The target was ribosomal protein S18-alanine N-acetyltransferase from unclassified Candidatus Bathyarchaeota, or possibly one domain of it.

Target sequence: MPSQVIVRRAEISDLKALYEIEVECFREEAFPLQYLKLFLSDAAFITLVMALEDRIIGYVTARIENFEGKCMGHIYSIAVKPEYRRRGIGSRLLESVEEILKEKGAKVCYLETRKDNLAAINFYLKHEYRVFEVLVDYYGDGKDGIRFLKFL

Starting minibinder sequence: LKLSKVPQSKNTVVVEIFELMGKTVFLMKDEDKDKYVVQGFSKKGKLVVDIAISKEGVEIFIHMPEVEGLEEFIEELIKESKKKIEEFLAQ

Backbone model:
Amino acid sequence: MPSQVIVRRAEISDLKALYEIEVECFREEAFPLQYLKLFLSDAAFITLVMALEDRIIGYVTARIENFEGKCMGHIYSIAVKPEYRRRGIGSRLLESVEEILKEKGAKVCYLETRKDNLAAINFYLKHEYRVFEVLVDYYGDGKDGIRFLKFL
Amino acid sequence: LKLSKVPQSKNTVVVEIFELMGKTVFLMKDEDKDKYVVQGFSKKGKLVVDIAISKEGVEIFIHMPEVEGLEEFIEELIKESKKKIEEFLAQ
Repeated sequence: MPSQVIVRRAEISDLKALYEIEVECFREEAFPLQYLKLFLSDAAFITLVMALEDRIIGYVTARIENFEGKCMGHIYSIAVKPEYRRRGIGSRLLESVEEILKEKGAKVCYLETRKDNLAAINFYLKHEYRVFEVLVDYYGDGKDGIRFLKFL
Repeated sequence: LKLSKVPQSKNTVVVEIFELMGKTVFLMKDEDKDKYVVQGFSKKGKLVVDIAISKEGVEIFIHMPEVEGLEEFIEELIKESKKKIEEFLAQ
């Protein structure tokens, strides 16, 4: 069989692999293990994994949220193992979760990233997210965030 | 919602993010349309103005006309943006 890359719903058995990817990608800003447990168990969260054969090489987590009576998607994390980056995996994960968010009635999707993370900024611009708001000190004193918005 | 009125394609990339007169500025290039998109955000992070710069000229869309010193800010924003565009093109 040629190597296959599959996107599927995450399962609770994926927890350790997801946490390892999260820590590798985000270090001190990684979500604690208990948050990843929530991502896998709470019905409002949609977590997808990218699997290469039996290995999980990336994931995405989004949440269905209500804001002033409107259904919205919120991307919490997209992470791809460093050795698998720049192969369209992040794009595929994002597109897959957006499709599910849209099917569940979300009309918009939003996310936050660091103002100094140009790679992430350009990634979201490529996917038609637009800068909506600057979040002063969001990641700590002097560490601004950017909120992106996309209409689904 | 105060959204940019300057159209942006999928092939929009950041040229520079900088501070000017207490506002955060995003200078971006829309590679599909051969134009630059400039957005200025207030100290509270709200979109104040967005601007398109191209061979056809400068288009300005004001979102917060009540901002003090807005005219001066826009003049400096265009001036600084053009300067940075020249630097970007010279690389």

All structures and changes in binding were predicted by computer, and none was measured experimentally.

## Candidate 1

The binder swaps Gln8→Met, in a loop, and Met28→Phe, on strand 2, were together predicted to be advantageous. Met8 kept the backbone hydrogen bond and packing that glutamine had made with target Arg130, and Phe28 lay against target Leu125 as methionine had. Elsewhere, binder Val14 lost its contact with target Leu118. A rigid aromatic ring may have covered Leu125 better than a flexible chain, but neither swap was tested alone. Both were carried forward.

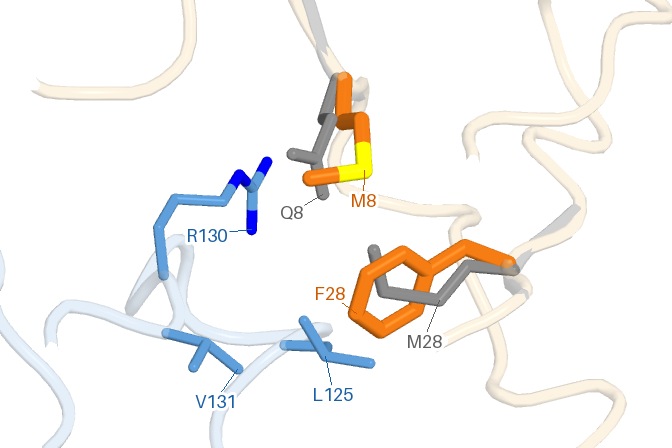
Gln8→Met and Met28→Phe, with old side chains in gray, new ones in orange, and target Leu125, Arg130 and Val131 in blue. Dashes in these pictures mark polar contacts in a single prediction; some don't hold up in repeat predictions, and the text doesn't count them.

## Candidate 2

Two binder loop swaps, Leu3→Phe and Ser9→Thr, were predicted to be tolerated, with no real change from the best design so far. Leu3 had rested on target Phe132 and Phe151, and the larger phenylalanine also reached target Arg130 and Leu149. Thr9 preserved serine's backbone hydrogen bond to Arg130. The broader contact brought no net benefit in this pairing, and neither swap was kept.

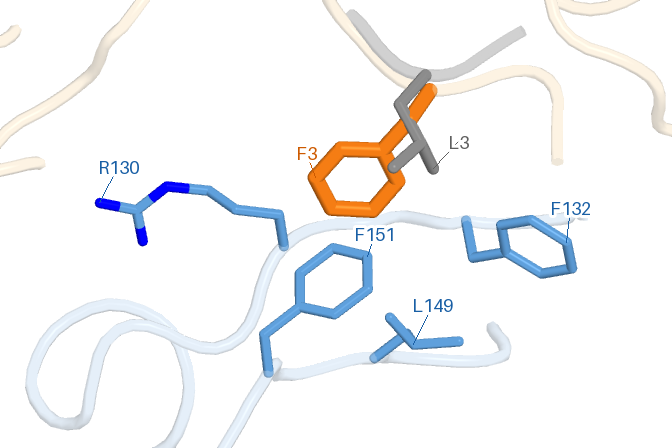
Leu3→Phe beside target Arg130, Phe132, Leu149 and Phe151.

## Candidate 3

Combining Gln39→Val on binder strand 3 with Gly45→Asp in a loop was predicted to be severely damaging. Gln39 had only grazed target Val131, whereas Gly45 had made a main-chain hydrogen bond with the backbone of target Val134. The candidate could not be placed reliably on the target, so its contacts were unknown. Glycine allows backbone shapes that other residues resist, and the hydrogen bond may have needed one, although Val39 could also have contributed. Both swaps were dropped.

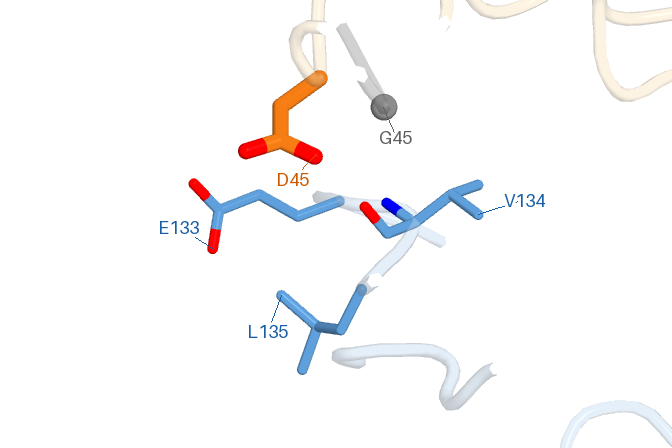
Gly45→Asp near target Glu133, Val134 and Leu135.

## Candidate 4

Phe26→His on binder strand 2 came with the loop swap Gly45→Glu, and the pair was predicted to be strongly damaging. Phe26 had covered a hydrophobic patch of target Val131, Val134 and Ile146, while Gly45 had bonded to the backbone of Val134. No trustworthy arrangement of the new complex emerged. The smaller, more polar histidine probably suited that patch poorly, and an acid at position 45 may have strained the loop or been repelled by target Glu133. These effects could not be separated, and the candidate was discarded.

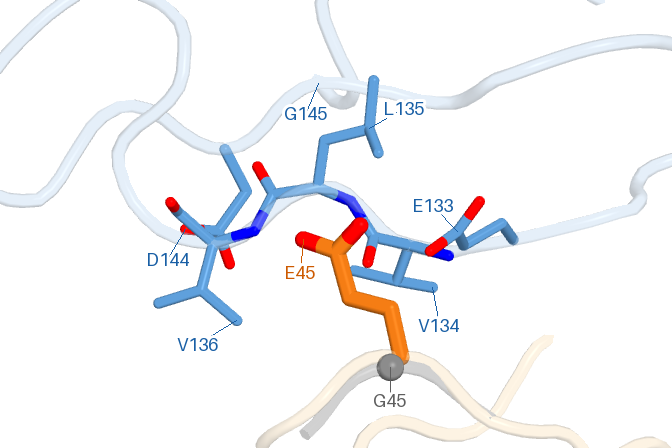
Gly45→Glu, laid onto the earlier design's pose, with target residues including Glu133, Val134 and Asp144.

## Candidate 5

The binder loop swap Lys10→Arg and the strand 1 swap Val14→Ser were jointly predicted to be highly damaging. Arg10 retained lysine's packing and salt bridge with target Glu128. Ser14 kept the backbone hydrogen bond to target Asn122 but lost valine's contact with target Ile121. Removing this nonpolar contact seemed the likelier cause, and a new contact between binder Leu1 and target Phe151 did not rescue the pair. The best design so far remained candidate 1.

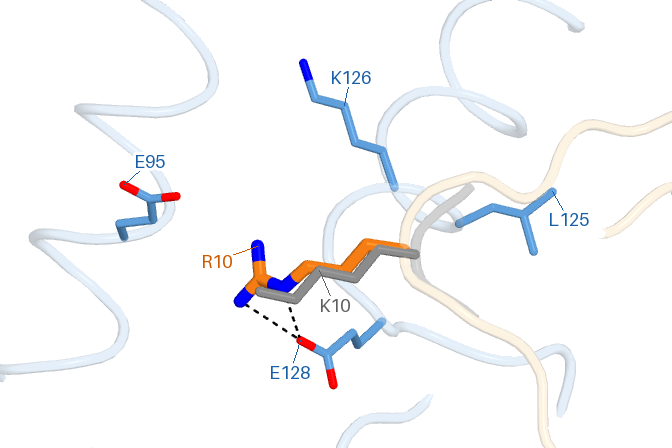
Lys10→Arg with target Glu95, Leu125, Lys126 and Glu128.

## Candidate 6

Val13→Lys on binder strand 1 and Lys29→Tyr on strand 2 were predicted to be tolerated, leaving modelled binding about level. Position 13 only brushed target Asn122 and Leu125 with either side chain, and position 29 had no consistent partner before or after. Both apparently lay too far from the main contacts to matter much. Neither swap was adopted.

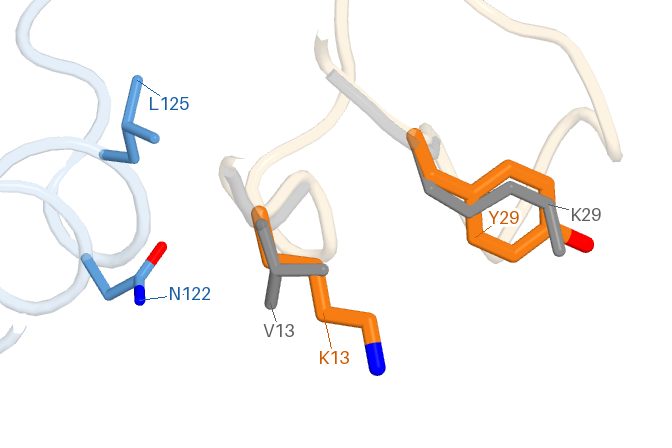
Val13→Lys and Lys29→Tyr, shown with target Asn122 and Leu125.

## Candidate 7

Pairing Thr12→Ser on binder strand 1 with Thr24→Trp on strand 2 was predicted to be severely damaging. Thr12 had lightly touched target Asn122 and Leu125, and Thr24 had sat against target Val134. The altered binder had no dependable position on the target. Tryptophan may have been too bulky for the space beside Val134, though a cost from losing the methyl group of Thr12 could not be excluded. The pair was rejected.

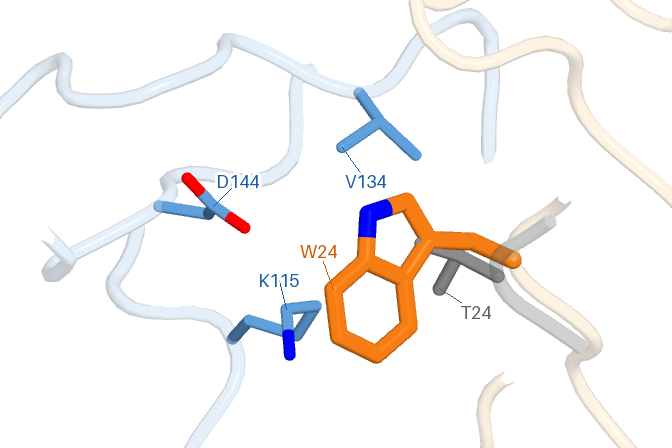
Thr24→Trp near target Lys115, Val134 and Asp144.

## Candidate 8

Leu3→Val and Met8→Glu, both in the binder's N-terminal loop, were predicted to be very damaging. Leu3 had nestled against target Phe132 and Phe151, and Met8 had lain along target Arg130 with a backbone hydrogen bond. The new complex was too uncertain for contacts to be read. The shorter valine may have failed to reach the aromatic rings, while glutamate, though able in principle to pair with arginine, offered less nonpolar surface than methionine. Neither swap was retained.

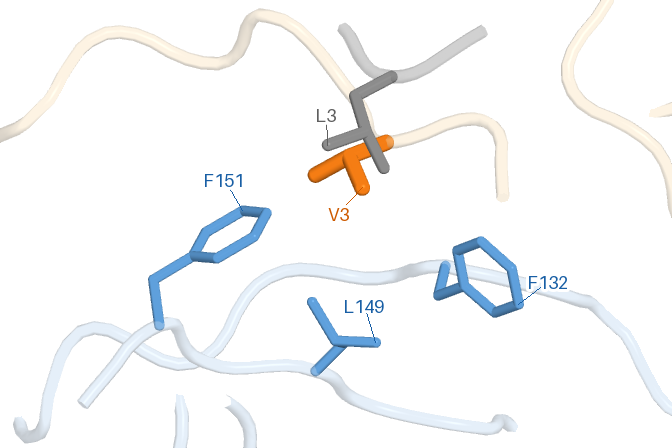
Leu3→Val beside target Phe132, Leu149 and Phe151.

## Candidate 9

The swaps Lys10→Ser, in a binder loop, and Val13→Gln, on strand 1, were predicted to be tolerated and essentially neutral. Ser10 gave up the packing and salt bridge with target Glu128, making only glancing contact with it and with target Leu125, Lys126 and Arg130. Gln13 stayed at the fringe of target Asn122 and Leu125. The salt bridge therefore appeared dispensable, as charge pairs exposed to water often are. Candidate 1 remained the best design so far.

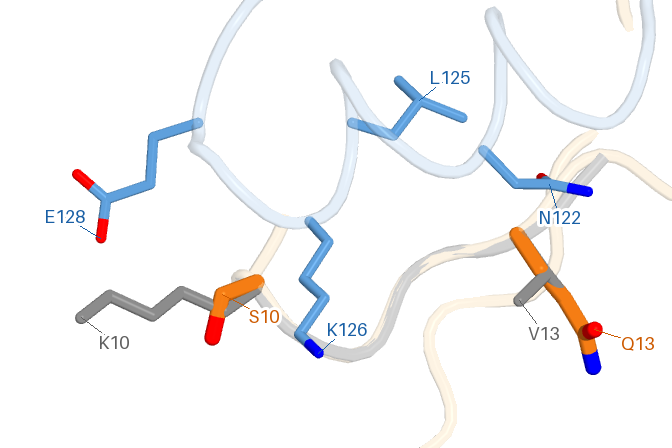
Lys10→Ser and Val13→Gln with target Asn122, Leu125, Lys126 and Glu128.

## Candidate 10

On its own, Thr12→Val on binder strand 1 was predicted to be damaging. Both residues only skimmed target Asn122 and Leu125, and binder Val14 even regained contact with target Leu118, so the contacts did not explain the result. Since valine resembles threonine in shape, the missing hydroxyl may have mattered for local structure or solvation. Thr12 was kept.

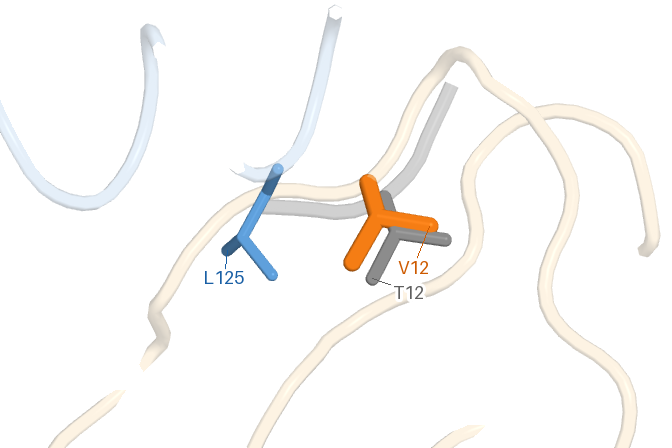
Thr12→Val next to target Leu125.

## Candidate 11

The single binder loop swap Pro7→Glu was predicted to be advantageous. Neither residue made a lasting contact with the target, so no direct interaction accounted for the gain. Removing proline's backbone constraint may have helped the neighboring Met8 and Ser9 settle against target Arg130, or the added charge may have acted at a distance. Glu7 joined Met8 and Phe28 in the best design so far.

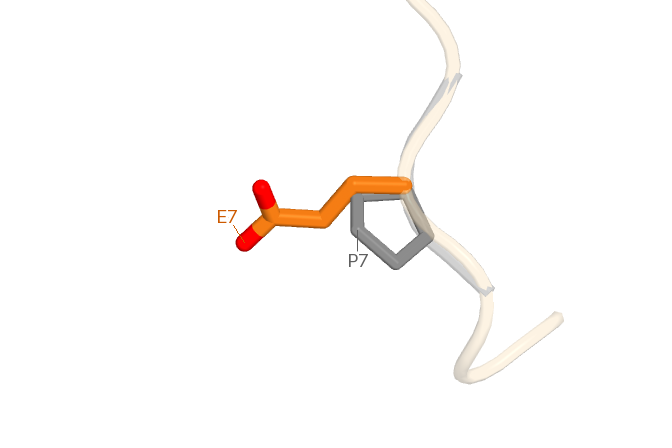
Pro7→Glu, with no target residue close enough to be drawn.

## Candidate 12

Adjacent swaps on binder strand 1, Val13→Glu and Val14→Ile, were predicted to be tolerated, roughly matching candidate 11. Glu13 remained in marginal contact with target Asn122 and Leu125. Ile14 reproduced valine's packing against target Ile121 and its backbone hydrogen bond to Asn122. Binder Glu19 no longer sat close to the like charge of target Asp144, but no overall gain followed. The pair was not carried forward.

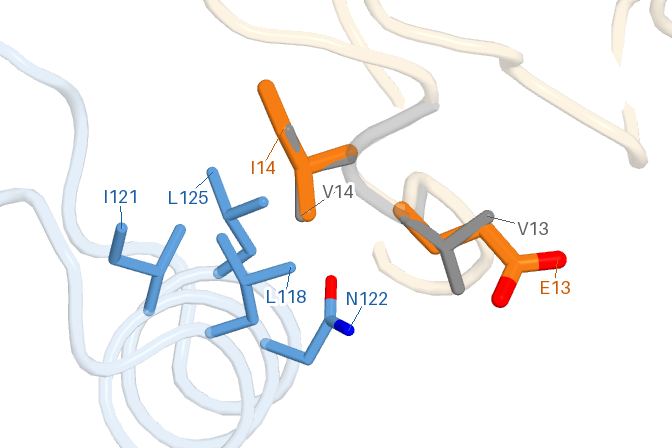
Val13→Glu and Val14→Ile with target Leu118, Ile121, Asn122 and Leu125.

## Candidate 13

Ile17→Asp on binder strand 1, together with Phe41→Trp on strand 3, was predicted to be strongly damaging. Ile17 had leaned on target Lys115, and Phe41 had covered target Val131 and Val134. No reliable binding geometry was found afterward. Aspartate could have attracted the lysine's charged tip but would have packed poorly along its hydrocarbon stem, and tryptophan may have crowded the valines. Either swap could have been responsible, and both were set aside.

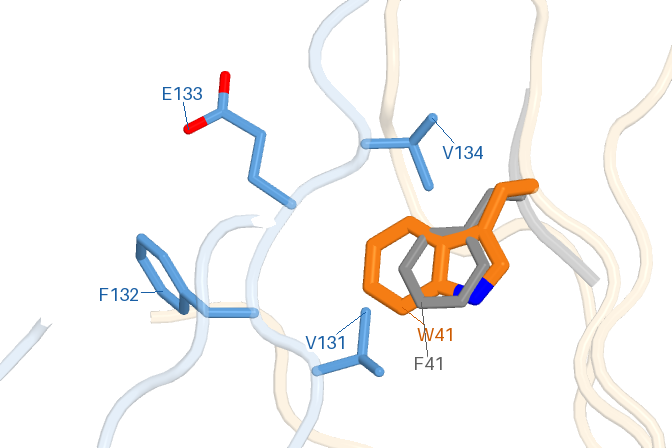
Phe41→Trp beside target Val131, Phe132, Glu133 and Val134.

## Candidate 14

Val13→Asp on binder strand 1 and the reversion Phe28→Met on strand 2 were predicted to be damaging as a pair. Asp13 pressed against target Asn122, which valine had only brushed, and Met28 still met target Leu125. Binder Val14, however, lost its contact with target Ile121. The result fitted a preference for phenylalanine at position 28, in line with candidate 1, but aspartate is also a poor strand former and may have disturbed its neighbor. Candidate 11 stayed the best design so far.

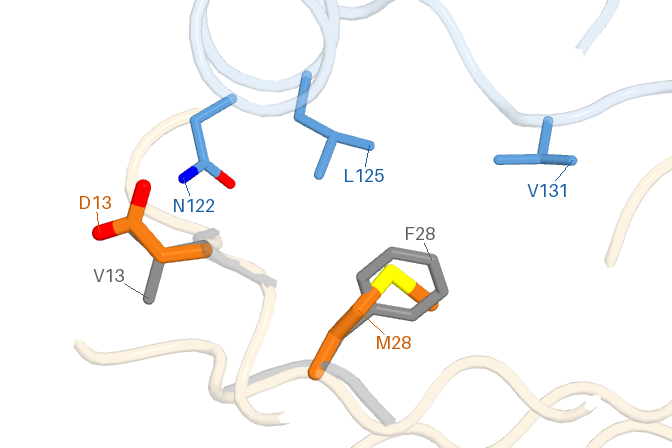
Phe28→Met and Val13→Asp with target Asn122, Leu125 and Val131.

## Candidate 15

Val14→Ile on binder strand 1, this time with Lys23→Asn on strand 2, was predicted to be advantageous. Ile14 kept the contact with target Ile121 and the backbone hydrogen bond to target Asn122, and now also reached target Leu118. Position 23 had no persistent target contact in either form. Fuller coverage of the nonpolar helix face was a plausible reason, but Ile14 had come with neither the Leu118 contact nor a gain in candidate 12, so it could not take sole credit. Both swaps were kept.

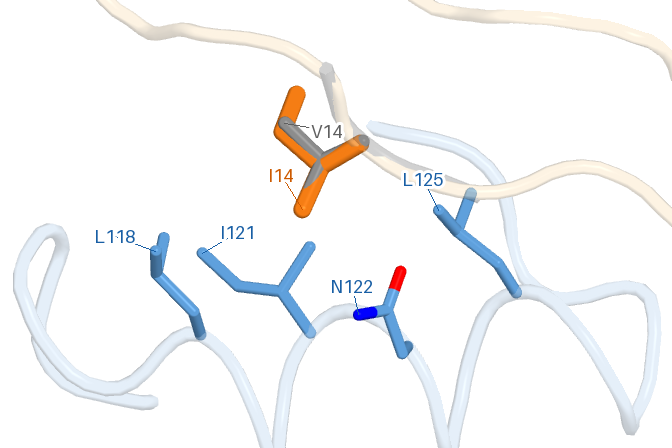
Val14→Ile with target Leu118, Ile121, Asn122 and Leu125.

## Final design and target preferences

Candidate 15 was the best design overall, carrying Pro7→Glu, Gln8→Met, Val14→Ile, Lys23→Asn and Met28→Phe. Its predicted binding was far better than that of the starting design, and its interface was modelled with confidence.

Final sequence: LKLSKVEMSKNTVIVEIFELMGNTVFLFKDEDKDKYVVQGFSKKGKLVVDIAISKEGVEIFIHMPEVEGLEEFIEELIKESKKKIEEFLAQ

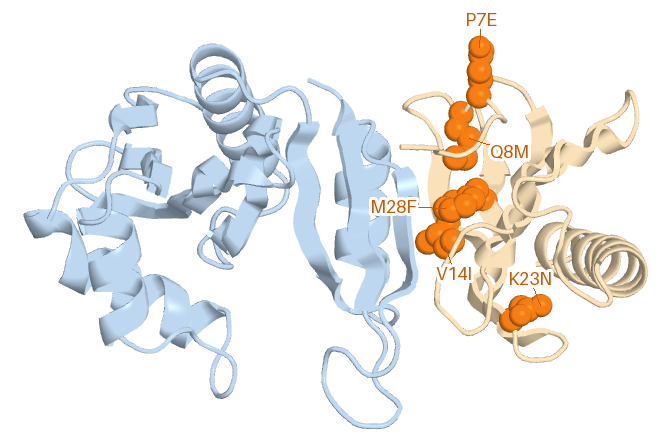
The whole final complex, with the target in pale blue, the binder in pale orange and side chains that differ from the start as orange spheres.

The predictions favored nonpolar coverage of both the target's strands and its helix, although most swaps came in pairs and individual preferences remained inferences. On the strands, binder Phe26 and Phe41 covered target Val131 and Val134, with Phe26 also reaching target Ile146 and the compact binder Thr24 sitting beside Val134. Binder Leu1 and Leu3 lay on target Phe132 and Phe151. On the helix, the favored design placed a branched hydrophobic residue at binder position 14 against target Leu118 and Ile121, and an aromatic ring at position 28 against target Leu125.

Backbone hydrogen bonds tied binder Met8 and Ser9 to target Arg130, binder Ile14 to target Asn122, and binder Gly45 to target Val134. Binder Ile17 and Glu19 met target Lys115 through packing and a salt bridge, respectively, and binder Lys46 paired with target Glu133, though neither charge pair was tested. Within the binder, the predictions preferred glutamate to proline at position 7 and threonine to valine at position 12, and accepted lysine, glutamine or glutamate at position 13. They disfavored candidates with an acid in place of Gly45, tryptophan at position 24 or 41, a shorter side chain at position 3, or polar replacements at positions 14, 17 and 26.